User: The target is a B12-binding domain-containing protein: MSQVDLVLLHPPSVYDFRKKSILYGPISDLIPSSPVFEMYPLGFLTITNYLETRGIKVRIVNLALRMINDRKFDVPAYLSKLKPKAFGIDLHWLPHAHGSIEIARILKESHPDIPIIFGGMSATYFHQELIRYPQVDFILRGDSVEPPLHDLLVRLGSQRPLTQVANLTWK

The starting design is a 69-residue minibinder: HYSKEEKYLKKQLDSFLEIFKKSPSKSGEYYKENVKENYEEFLSFLFKQGYYEIAKKFEKKLKELIKKS

This is the structural model for those sequences.
């Protein structure tokens, strides 16, 4: 088993913003005017703090920043080498949906059996639409996802029923 | 007198430091290394984008945080 239980991935706003713009609905026509506006995932720090004190080993990977810092960074190759028990992806802003969904698709190419958990403001608001994507296994709704994320991870690891996990959207 | 971008960056980095300061110090080396790695990625970004004074300031704070762990 991997030494890391959960990998939290902050995706690029559009995959792949190092190249030509990718059209994805009305907002995907926007080319990022400055990479400085790629958000750092502060919520991942609080999640990591909560989970680590409860014995869950978490790694944070800011894919957006890695892509900005290294134009040759091979995203699919890097992701294929990660072997956690679960992946988490944040989706807070609807214009960033393309990047989040595309990274999840890439993850499923190398890790079809590793669950992918979405969270964030737009994932919460659009959870019924987001769950329809085959690469999206779970969505944790709401602002304070740390307790239900812990509960979900424990239940997945022990194959216990998921129906009691708070604020969970799943198939 | 900072640009909009510089004000945004300083706010994000200040928030990062506040969250990090509040984390349990006893979470150990794994948590500290994980957060340190992400902070170094921000430093690389700041230097590459030309925010040298901001980057040097936060580099000092990163070294201090590592020594306290």

What is the site like?

Model: It is mostly helical. Target P35, V36, M39, Y40, L42, L45, I60 and L65 offer hydrophobic surface, alongside polar N49 and N69 and charged E52, R59 and R66. All structures and outcomes here are computed predictions about the interface, not measurements.

User: Round 1 makes the binder substitutions Y31K+E37L+F42L. What happens?

Model: All sit in helix 2, with no known contacts because the starting design cannot be placed reliably on the target. The combination is expected to hurt. Its placement is also uncertain, so contacts offer no explanation. The start remains the baseline, the best design so far.

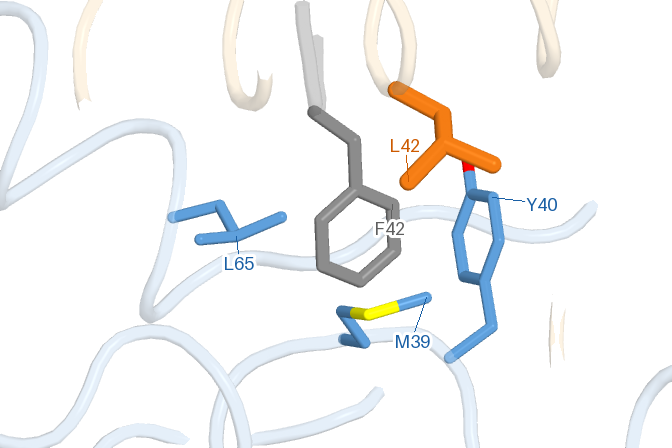
F42L near target M39, Y40 and L65, with the old side chain gray, the new one orange and target residues blue. In every panel, a dashed line is a polar contact in that particular model; a bond that most other predictions lack is treated as absent in the text.

User: And K48Y+Y51F?

Model: K48 in helix 2 and Y51 in a loop likewise have no defined partners. Little change is predicted. The binder still finds no settled position, and the baseline stays.

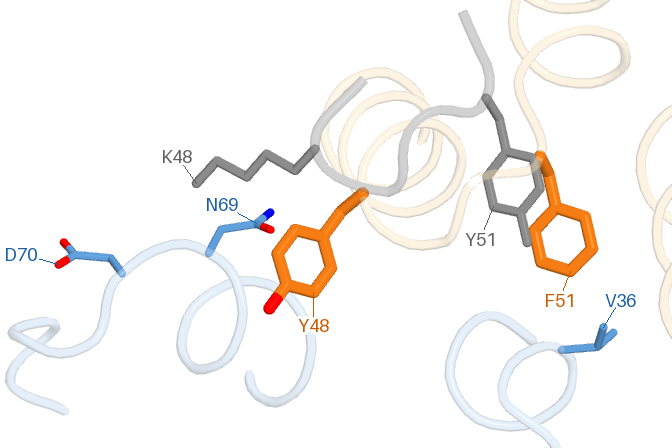
K48Y+Y51F beside target V36, N69 and D70.

User: What about Y8E+Q12Y?

Model: These helix 1 positions also lack assignable contacts. The pair is expected to help greatly and becomes the baseline. E8 hydrogen-bonds to target S34, while Y12 lies against target V36, M39 and L42 and hydrogen-bonds to the target Y40 backbone. A ring with a polar tip plausibly anchors the helix on this hydrophobic patch, though neither substitution is tested alone.

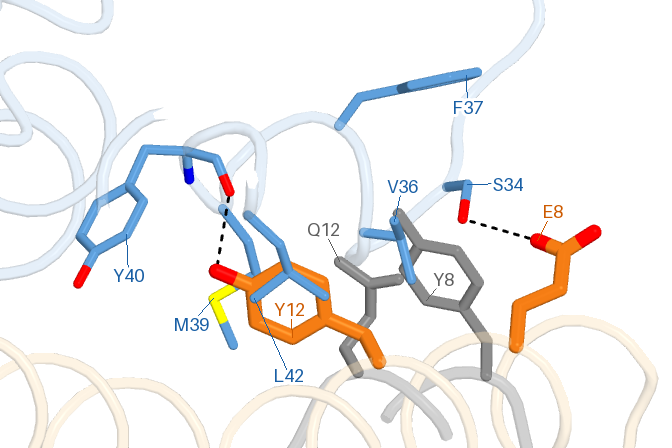
Y8E+Q12Y with target S34, V36, M39, Y40 and L42.

User: How does L9A+Y30A+N34D fare in round 4?

Model: L9 in helix 1 grazes target P35, V36 and M39. In helix 2, Y30 has no lasting contact, and N34 hydrogen-bonds to target E52 and the V58 backbone. This set should hurt badly. A9 only brushes target V36, and A30 stays unengaged. D34 trades the hydrogen bonds for a salt bridge to target R59, and binder V35 meets target L45. That trade may be poor, or the alanines may remove useful bulk.

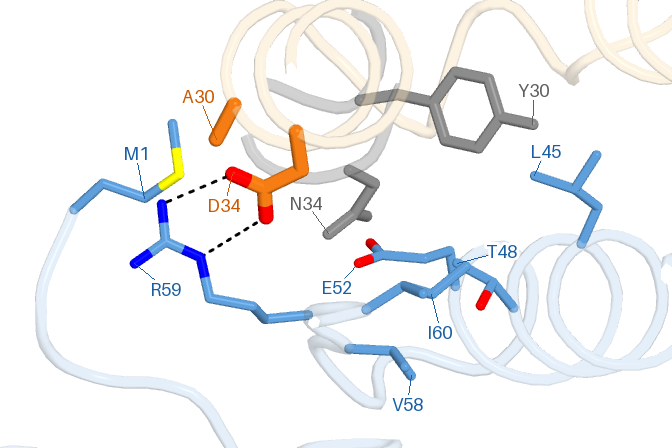
Y30A+N34D near target E52, V58 and R59.

User: What does N38L do?

Model: N38 in helix 2 rests against target Y40 and I60, hydrogen-bonding to the former's side chain and the latter's backbone. Leucine is expected to hurt. It keeps only the packing against target Y40, suggesting that the amide's hydrogen bonds matter.

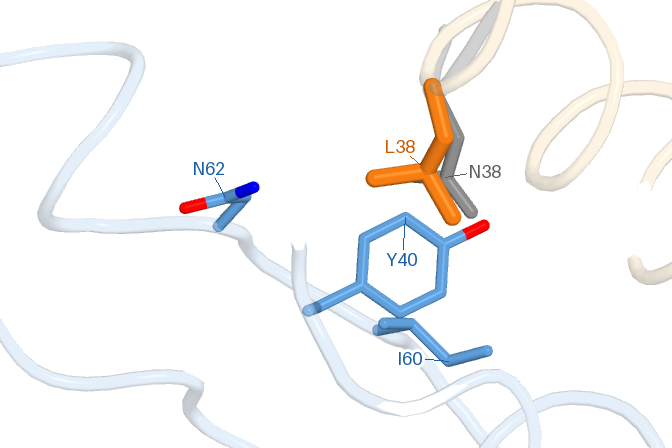
N38L beside target Y40, I60 and N62.

User: And N38P?

Model: This replaces the same link to target Y40 and I60, and is predicted to hurt severely. P38 touches only target Y40. Binder E5 also leaves target P35, and binder E37 loses its salt bridge to target R66. Besides lacking the amide, proline probably distorts the helix.

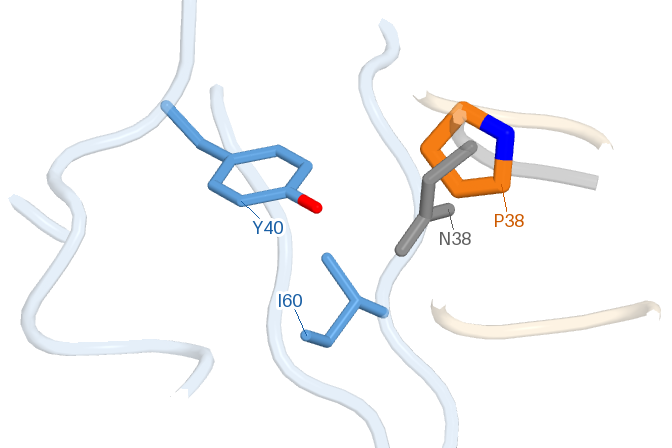
N38P with target Y40 and I60.

User: What comes of S23K+K48R in round 7?

Model: Loop residue S23 skims target N49, and K48 hydrogen-bonds to the target N69 backbone. Together the substitutions are expected to hurt greatly. K23 still only skims its neighbour, while R48 adds packing and a side-chain hydrogen bond with target N69. These contacts don't explain the drop.

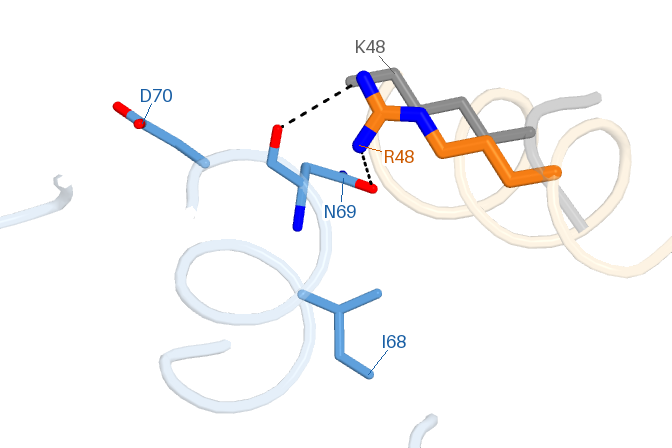
K48R near target I68, N69 and D70.

User: How about L9F+E37R?

Model: L9 lightly contacts target P35, V36 and M39, while E37 forms salt bridges with target R59 and R66. The prediction is that this hurts. F9 leans on target P35, and R37 reaches the target I60 backbone and lies along target R59, but brings positive charge close to both arginines. Binder E5, E8 and N38 also lose interactions. Repulsion is a likely contributor, though it isn't isolated.

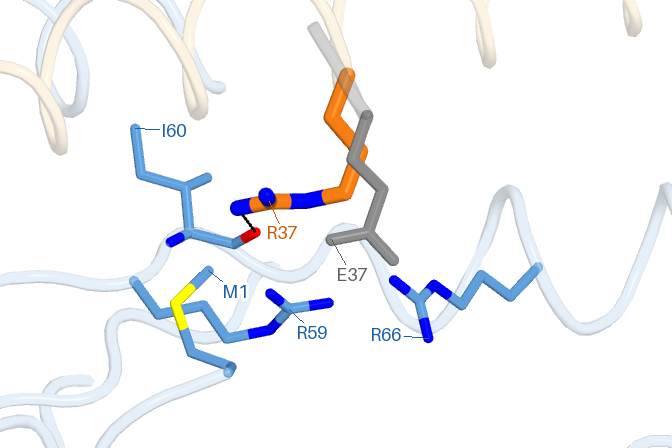
E37R among target R59, I60 and R66.

User: What if S23Y+N38L are combined?

Model: S23 is just within reach of target N49, and N38 bonds to target Y40 and I60. Expect this to hurt a great deal. Y23 settles against target N49 and L38 against target Y40 and I60, but the amide's hydrogen bonds vanish, as does binder E8's bond to target S34. Those losses may be responsible.

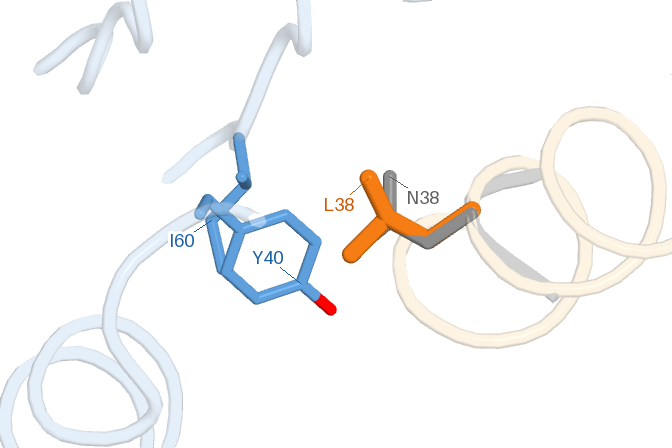
N38L next to target Y40 and I60.

User: And S23Y alone, in round 10?

Model: Serine again starts with only a glancing contact to target N49. Tyrosine is expected to help, and it joins the baseline. Its ring rests on that asparagine, probably filling space that serine cannot. This points to N38L as the previous round's liability, although why that pair fares worse than N38L alone is unclear.

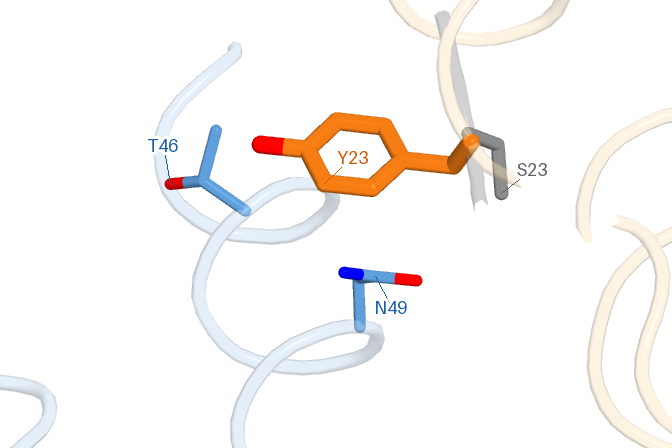
S23Y beside target T46 and N49.

User: What follows from Y12K+E29D?

Model: Y12 now covers target M39 and L42 and bonds to the target Y40 backbone, while loop residue E29 has no regular partner. The pair is predicted to hurt sharply. K12 touches target M39 and bonds to the backbone of target V36 and M39, but leaves target L42. D29 remains free. Binder E41 gains contact with target R66, while binder N38 loses its bond to target Y40. Removing a ring from the hydrophobic patch seems the likelier cause.

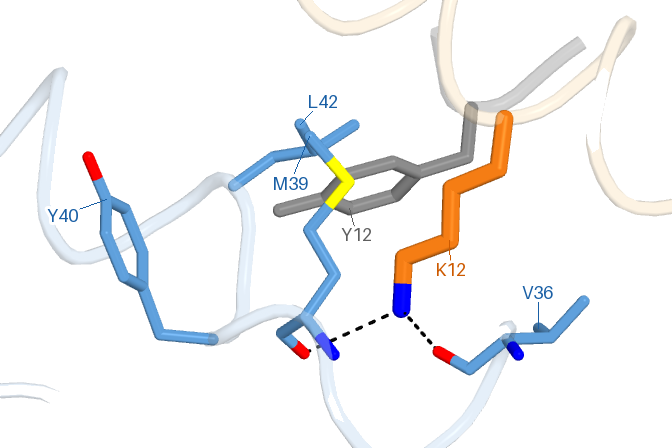
Y12K with target V36, M39, Y40 and L42.

User: Round 12 is Y30S+V35A+S44L. How does it compare?

Model: In this baseline's helix 2, Y30 contacts target V4, V35 contacts target L45, and S44 has no consistent partner. The set is expected to help and is carried forward. S30 lets go, A35 only grazes target L45, and L44 brushes target N69. Binder Y31 gains a hydrogen bond to target N49, while binder E37 loses its bridge to target R66. Smaller side chains may let the helix reseat, but no single substitution can take the credit.

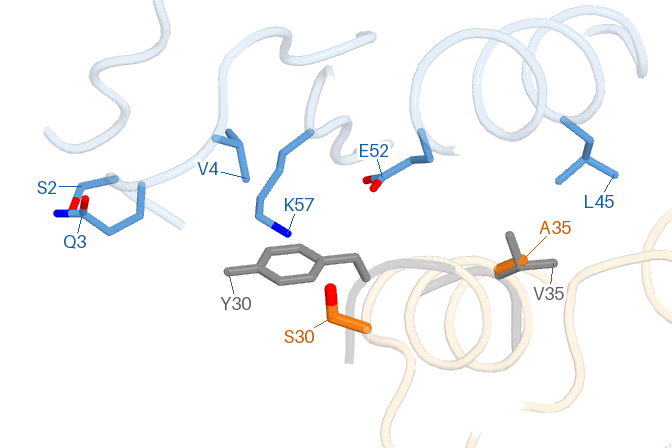
Y30S+V35A near target V4, L45 and E52.

User: What about E5I+Y31F+F45Y?

Model: E5 in helix 1 touches target P35. Y31 lies against target T48 and E52 and bonds to target N49, while F45 in helix 2 nestles among target P35, E38, L65 and I68. This should hurt heavily. I5 keeps its contact, F31 loses the bond and sits on target L45 and T48, and Y45 adds target M39. Despite gains at binder E37, L44 and K48, binder I19 and Y23 lose hold of target T46 and L45, respectively. Disruption around that target helix may contribute.

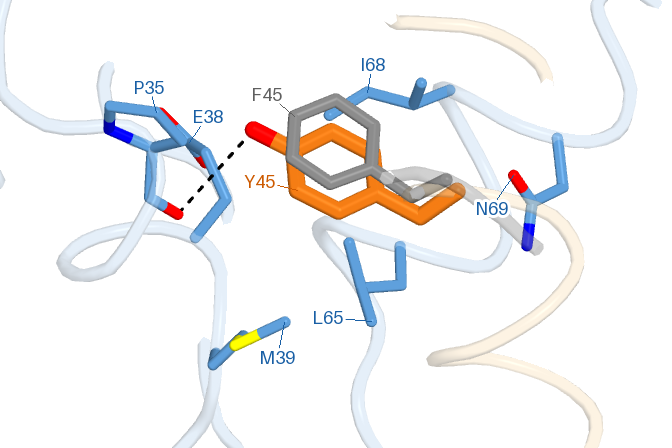
F45Y among target P35, E38, M39, L65 and I68.

User: And Y31F by itself?

Model: This removes the hydroxyl from the tyrosine touching target T48, N49 and E52. It is expected to hurt. The ring shifts from target E52 to L45, and the bond to target N49 disappears, suggesting that the hydroxyl holds it in place. Binder E37 regains target R66, but binder E5 loses target P35.

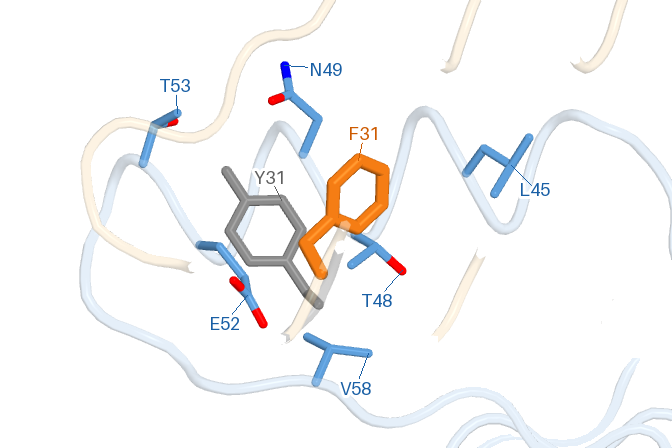
Y31F beside target L45, T48, N49 and E52.

User: How does Y31F+F45Y do?

Model: Y31 starts with its bond to target N49, and F45 with its pocket around target L65. This pair is also predicted to hurt. F31 again loses the bond, while Y45 keeps the pocket contacts, so Y31F probably accounts for the decline. The steeper fall with E5I included suggests that isoleucine adds a cost in this combination.

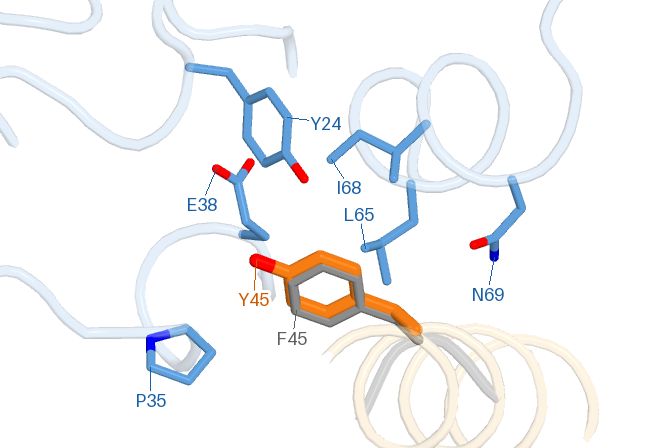
F45Y near target Y24, P35, E38, L65 and I68.

User: And F45Y alone?

Model: F45 contacts target P35, E38, L65 and I68. Tyrosine is expected to make little difference, so the baseline stands. It keeps those partners, although binder E5 slips off target P35. The pocket seems to tolerate a hydroxyl without rewarding it.

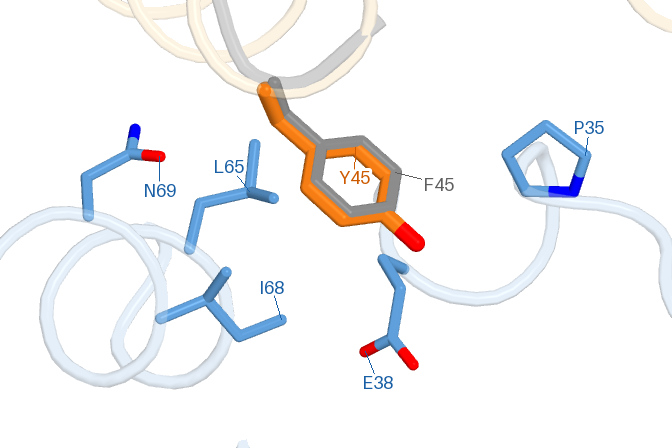
F45Y with target P35, E38, L65, I68 and N69.

User: Which design comes out best?

Model: The one carrying Y8E+Q12Y+S23Y+Y30S+V35A+S44L is predicted to be far better than the start, with a confidently modelled interface.

Its sequence is: HYSKEEKELKKYLDSFLEIFKKYPSKSGESYKENAKENYEEFLLFLFKQGYYEIAKKFEKKLKELIKKS

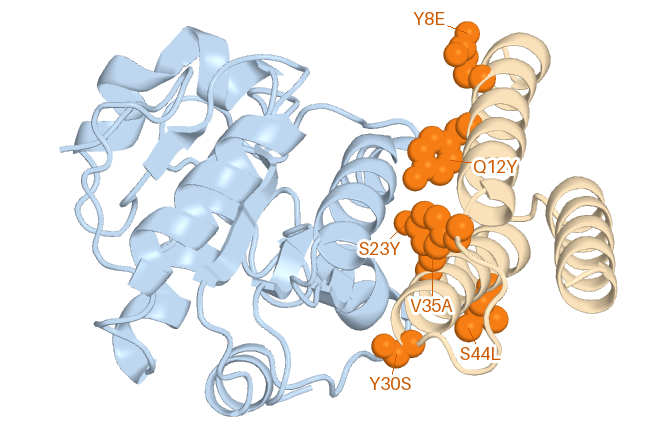
The whole final complex, with the target pale blue, the binder pale orange and side chains that differ from the start as orange spheres.

User: What does this target want from a binder?

Model: The predictions favor aromatic and aliphatic packing secured by hydrogen bonds. Binder Y12, F16 and I19 cover the patch around target M39, L42 and L45, while binder F42 and F45 cover target P35 and L65. Support for F16 and I19 comes from their contacts alone.

On the binder, the predictions prefer tyrosine at 12, 23 and 31, where it both packs and hydrogen-bonds, and asparagine at 38. Position 45 accepts phenylalanine or tyrosine. Acidic residues at 37 and 41 complement target R59 and R66. Grouped substitutions give weaker support for glutamate at binder positions 5 and 8, asparagine at 34, and small residues at 30 and 35.

They argue against leucine or proline at binder position 38, against removing the hydroxyl at 31 and, less certainly, against positive charge at 12 or 37.